Researcher: The target is antibiotic biosynthesis monooxygenase from Acidimicrobiia bacterium: MSDTNGNEVLSVVAWVRAEPGAEDTVRETLAGFVAPTLKEEGCVDYQLHGVNDDPGLFYFVEYWRSEEDLERHIASPHIRDGSDAVTHLILEHGEMRMTQIA

The starting minibinder is: SEVKERHKKQAKFLKKALKELKKHLKEKDYEGGLEVLRELAEVFGVAFAYGLKLVKSSEDAEEIIKDRIEFGEKLLKHLEQ

Modelled complex:
Amino acid sequence: MSDTNGNEVLSVVAWVRAEPGAEDTVRETLAGFVAPTLKEEGCVDYQLHGVNDDPGLFYFVEYWRSEEDLERHIASPHIRDGSDAVTHLILEHGEMRMTQIA
Amino acid sequence: SEVKERHKKQAKFLKKALKELKKHLKEKDYEGGLEVLRELAEVFGVAFAYGLKLVKSSEDAEEIIKDRIEFGEKLLKHLEQ
Repeated sequence: MSDTNGNEVLSVVAWVRAEPGAEDTVRETLAGFVAPTLKEEGCVDYQLHGVNDDPGLFYFVEYWRSEEDLERHIASPHIRDGSDAVTHLILEHGEMRMTQIA
Repeated sequence: SEVKERHKKQAKFLKKALKELKKHLKEKDYEGGLEVLRELAEVFGVAFAYGLKLVKSSEDAEEIIKDRIEFGEKLLKHLEQ
């Protein structure tokens, strides 16, 4: 892994909870982020996970070359278009930006 | 329903935020507008967070604020259905 503040990999866990009845729509939109995101210059890895026994809860596990690359990702057309389409269907969301320490 | 009640609370917050955004835009107070967008991102997530940390000029800020007002009004219509 590269060094922090110079090239260290940024770790991200992000989650969303879909409204009841919107689980499939939200899942499909979020899944559509994966392939284009993996092609982004600063993307080290990008995974979408379902939560066992909780069909409306989704977690992203992400690794970015830098925080700036994450911000470019968030600003990308494929993320903006998808998030704009489903924002009204999201009950809960959150993220943690993390640096590996062991 | 719980969904309708949640949407009502979200719509009330969004209406207030859009009014503030429009005022900041009219007054050319782009830092005030960007701060409202950060508050919206806390509530609605990445749809209001995109590009905020990449803003380098008042022109960038003005464009993002205008764009997100337009989106916010569409979102409001969804929440009020």

Modeller: All structures and binding outcomes here are computed predictions, not measurements.

Researcher: Does the Q10R variant bind the target less well than the starting design?

Modeller: No, it is predicted to bind better. Q10, in the binder's first helix, has no lasting contact, whereas arginine hydrogen-bonds to the backbone of target I90 and L91, probably thanks to its longer reach. Binder V3 also gains packing against target E19 and L91. This variant becomes the incumbent, the design to build on and beat.

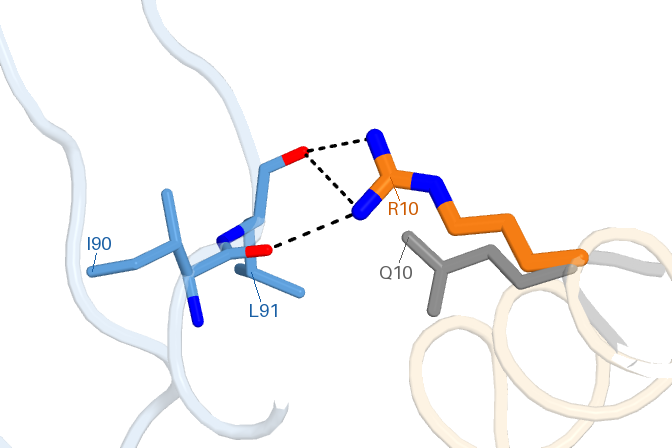
Q10R beside target I90 and L91, with the old side chain gray, the new one orange and target residues blue. The close-ups each come from a single predicted structure, whose polar contacts are dashed; the description keeps to bonds found in a majority of the models.

Researcher: Could R68K with F71H weaken the interaction?

Modeller: Yes, it is predicted to weaken it greatly. In the incumbent's third helix, R68 forms a salt bridge with target D84, and F71 rests on target D84 and T87. The variant cannot be placed reliably, and neither substitution can be blamed separately.

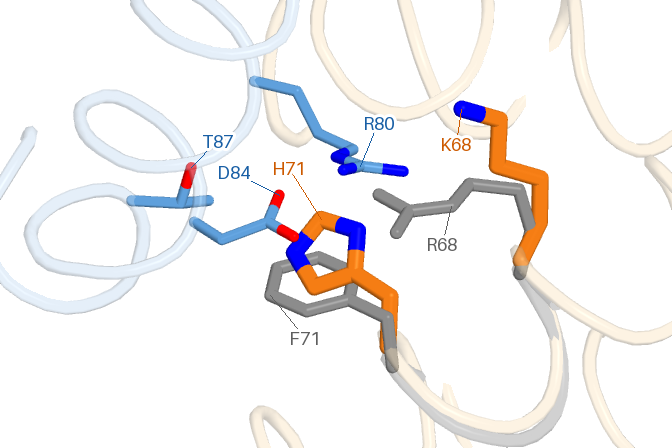
R68K and F71H, overlaid on the earlier pose, with target R80, D84 and T87.

Researcher: Can you tell me whether A41K damages the interface?

Modeller: Binding is expected to benefit, so it is carried forward. A41, in the second helix, only grazes target H93. The lysine sits near target R97, another positive charge, so the contacts don't explain the gain.

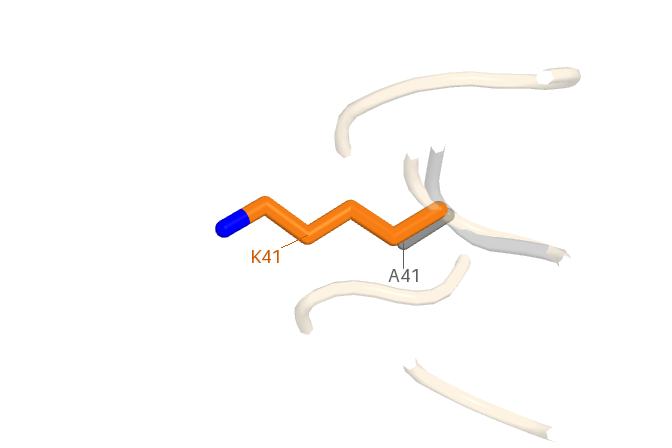
A41K, with no target residue close enough to draw.

Researcher: Does combining Y50F, L75M and H78N enhance affinity over the incumbent?

Modeller: No, predicted affinity is sharply diminished. Binder loop residue Y50 lies against target A75 and R80; phenylalanine, lacking the hydroxyl, keeps only R80. In the third helix, M75 still meets target T87 and H88, and N78 still meets H88. Elsewhere, binder R10 loses its hydrogen bond to target L91. No single cause is isolated.

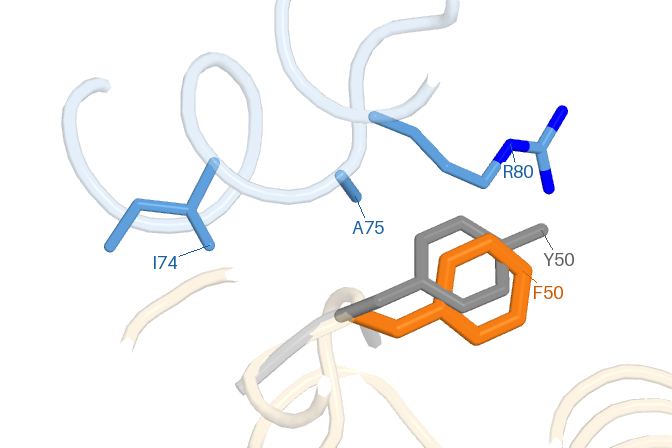
Y50F with target I74, A75 and R80.

Researcher: Would V46I outcompete the incumbent?

Modeller: Plausibly not; they are modelled as evenly matched. Either side chain at this loop position packs against target I74, so the extra methyl group seems to add little. Valine stays.

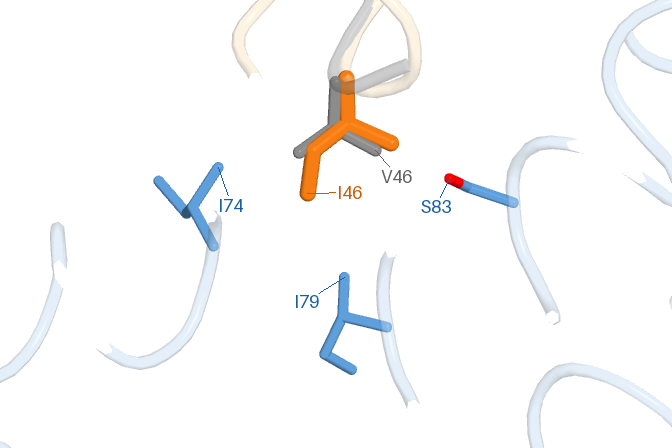
V46I with target I74, I79 and S83.

Researcher: What's the binding outcome of A47M with Y50D?

Modeller: A large predicted reduction. In the binder's loop, methionine keeps alanine's contact with target T87. Aspartate, though, gives up tyrosine's packing on target A75 and R80 and merely brushes I74 and A75. Binder E42 also loses its backbone hydrogen bond to target H93. Removing the broad ring may be costly, but this step doesn't separate the substitutions.

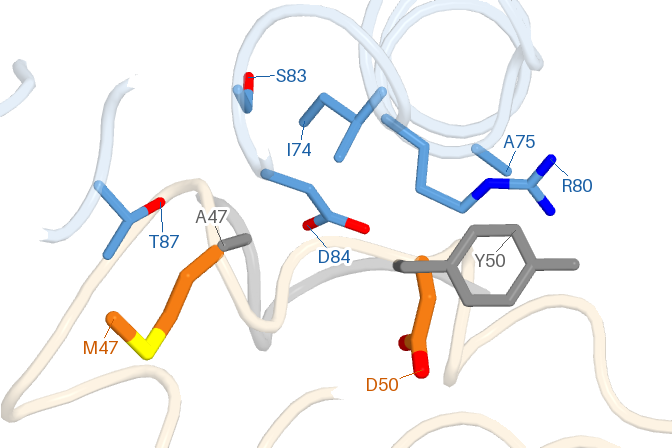
A47M and Y50D with target I74, A75, R80, S83, D84 and T87.

Researcher: Does V46F bind less well than the incumbent?

Modeller: Yes, less well in the prediction. Valine's packing against target I74 gives way to glancing contact with I74 and S83, although binder R6 gains a salt bridge to target E19. Since isoleucine is tolerated, this spot probably suits a branched aliphatic group better than a bulky ring.

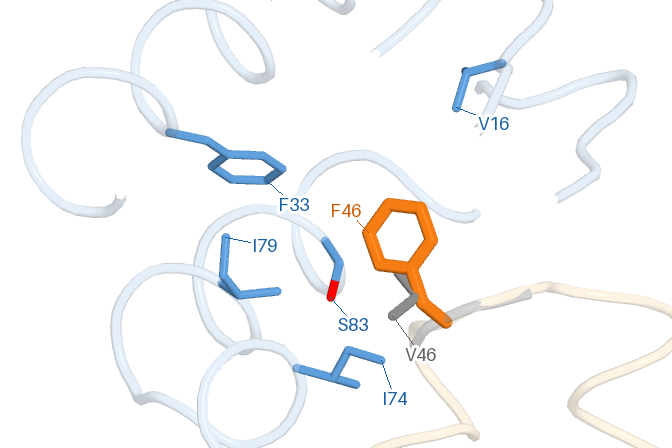
V46F with target V16, F33, I74, I79 and S83.

Researcher: Could F44T with K53E weaken the interaction?

Modeller: Yes, a severe weakening is predicted, and no dependable bound arrangement emerges. The incumbent's F44, in the second helix, leans on target T87, while its loop residue K53 pairs with target E67 and touches E71, near R97. Shrinking the former could cost packing, and reversing the latter's charge could repel both glutamates. Either or both might be responsible.

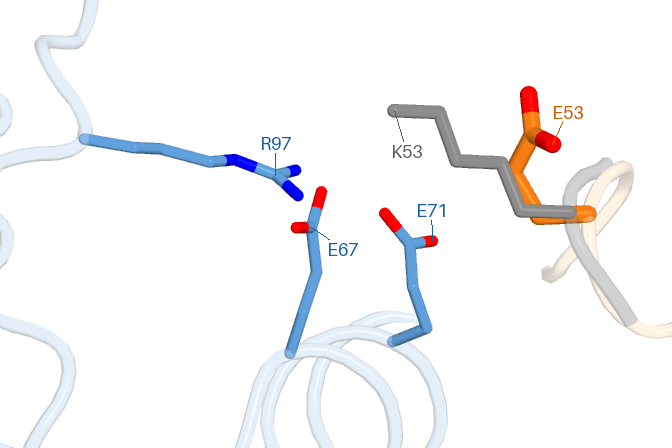
K53E with target E67, E71 and R97.

Researcher: Can you tell whether G51K with H78K damages the interface?

Modeller: Modelled binding benefits, and both join the incumbent. Loop position 51 skims target A75 before and after, and position 78 in the third helix stays against target H88. Nearby, binder L79 gains contact with H88, and binder A47 shifts from target T87 to S83. These modest changes don't clearly explain the gain or single out either lysine.

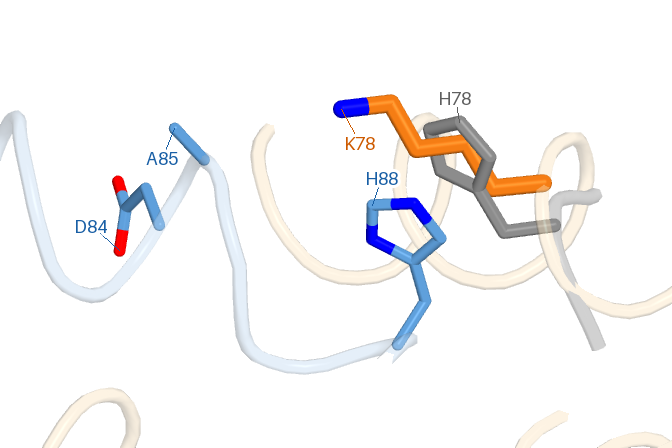
H78K with target D84, A85 and H88.

Researcher: Does V55A show enhanced affinity over the incumbent?

Modeller: No, computed affinity is comparable. Neither side chain at this loop position keeps contact with the target, which probably explains the indifference. V55 is retained.

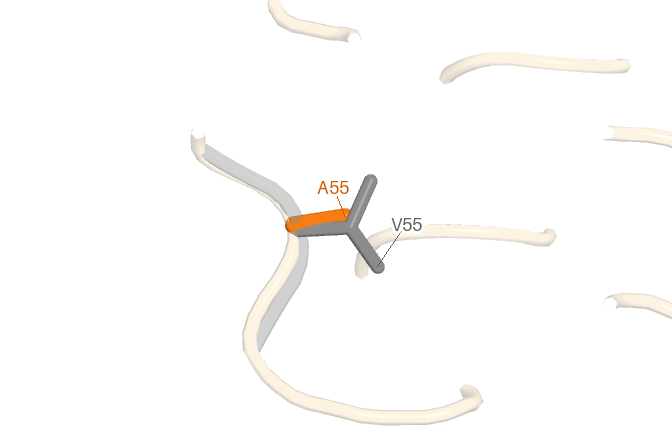
V55A, with no target residue near enough to show.

Researcher: Would V43I outcompete the incumbent?

Modeller: Plausibly not; the predictions put them level, so V43 stays. This second-helix position makes a backbone hydrogen bond to target H93, which isoleucine preserves. Binder R6 gains a salt bridge to target E19 without evident benefit.

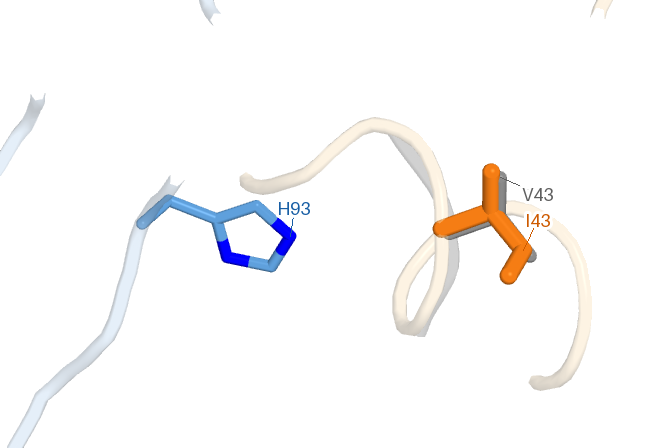
V43I with target H93.

Researcher: What's the binding outcome of E42F?

Modeller: A steep predicted reduction. E42, also in the second helix, makes its own backbone hydrogen bond to target H93, and the variant has no trustworthy placement. A bulky aromatic group may be hard to accommodate here, but a backbone contact alone doesn't explain the loss.

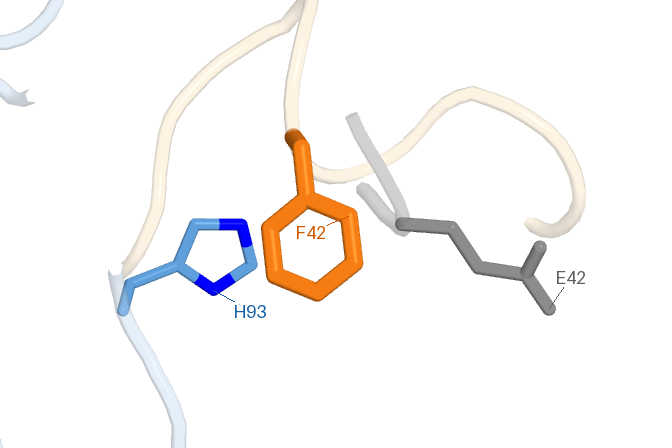
E42F, overlaid on the earlier pose, with target H93.

Researcher: Does E42N with K53T bind less well than the incumbent?

Modeller: Yes, it is expected to bind less well. Asparagine preserves the backbone bond to target H93. In the loop, threonine keeps lysine's packing on target E71, adds a hydrogen bond to it and removes a positive charge near target R97. That looks favorable, so the contacts leave the decline unexplained.

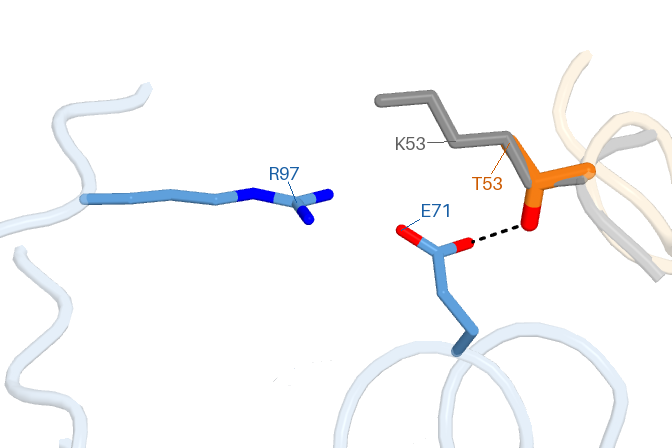
K53T with target E71 and R97.

Researcher: Could R10M with K78R weaken the interaction?

Modeller: Yes, predicted binding falls heavily, and the binder's position becomes uncertain. Methionine's side chain cannot donate the hydrogen bonds that R10 makes to the backbone of target I90 and L91. That is a plausible cause, but K78, which lies against target H88, changes in the same step.

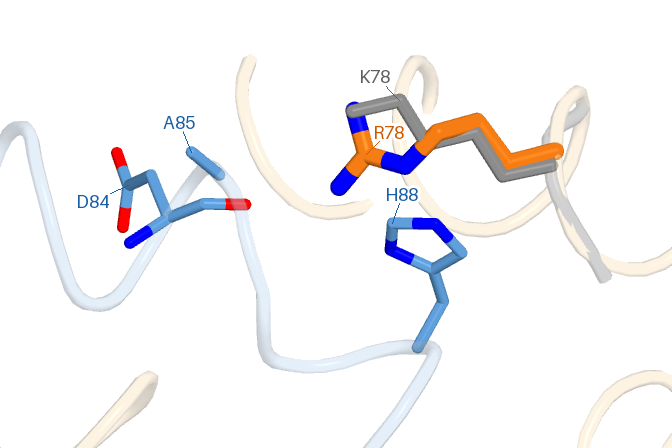
K78R, overlaid on the earlier pose, with target D84, A85 and H88.

Researcher: Can you say whether L75R with L79M damages the interface?

Modeller: Yes, binding is expected to suffer badly. Both third-helix leucines pack against target H88, and L75 also covers target T87. The variant finds no convincing fit. Putting a charge into that close packing may be the trouble, although arginine isn't tested alone.

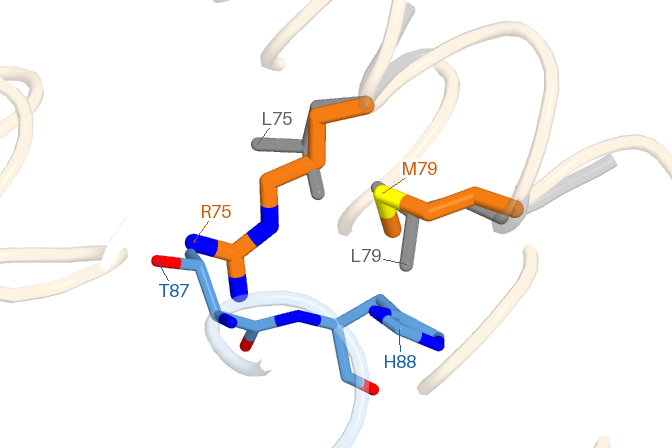
L75R and L79M with target T87 and H88.

Researcher: Does combining R6I, E42K and A47S enhance affinity over the incumbent?

Modeller: Yes, predicted affinity is enhanced, and all three are kept. In the first helix, isoleucine maintains arginine's packing on target L91, while binder K42 preserves the backbone bond to target H93. In the loop, A47 simply rested on target S83; serine hydrogen-bonds to that residue's backbone and to target T87, against which it also packs. Its small hydroxyl-bearing side chain seems well suited here, but the gain belongs to the trio.

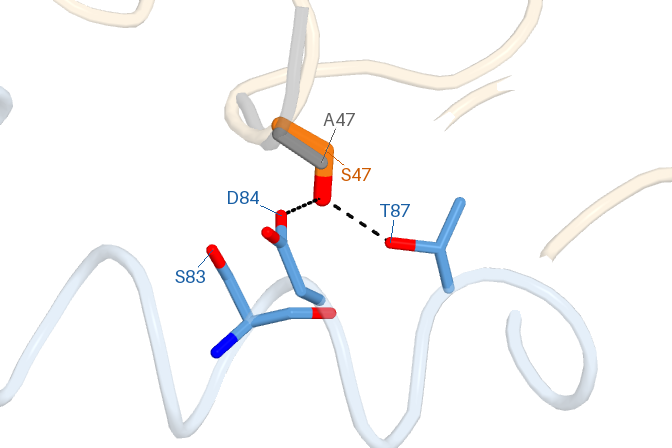
A47S with target S83, D84 and T87.

Researcher: Which design is best overall?

Modeller: The one carrying R6I, Q10R, A41K, E42K, A47S, G51K and H78K. It has a confidently modelled interface and is predicted to bind far better than the start: SEVKEIHKKRAKFLKKALKELKKHLKEKDYEGGLEVLRELKKVFGVSFAYKLKLVKSSEDAEEIIKDRIEFGEKLLKKLEQ

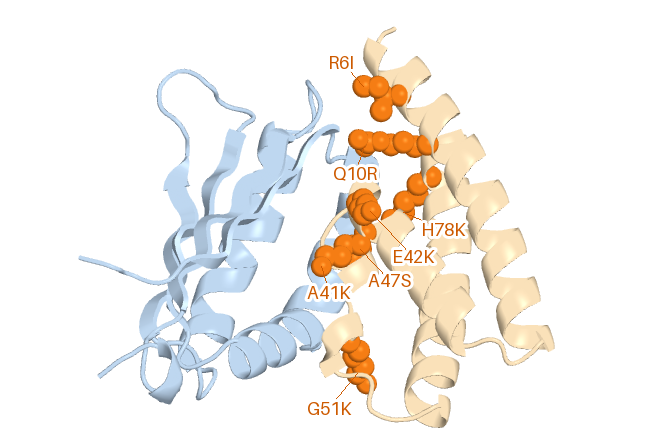
The whole final complex, with the target pale blue, the binder pale orange and side chains that differ from the start as orange spheres.

Researcher: What does this target want from a binder?

Modeller: The predictions favor hydrogen bonds involving the backbone, surrounded by close packing. Arginine at binder position 10, reaching the backbone of target I90 and L91, helps on its own, as does lysine at 41, for unclear reasons. Binder positions 42, 43 and 45 make backbone hydrogen bonds to target H93, and serine at 47 links target S83 and T87.

For packing, they favor valine or isoleucine at binder position 46 against target I74, and tyrosine at 50 against target A75 and R80. The binder's hydrophobic F44, F71, L75 and L79, along with K78, cover the patch around target T87 and H88. Binder K53, D67 and R68 supply opposite charges to target E67, R80 and D84, respectively.

The predictions argue directly against phenylalanine at binder position 42 or 46. They also discourage removing the rings at 44 and 50, losing arginine at 10, or putting an acid at 53 or arginine at 75, though those warnings rest on combined substitutions.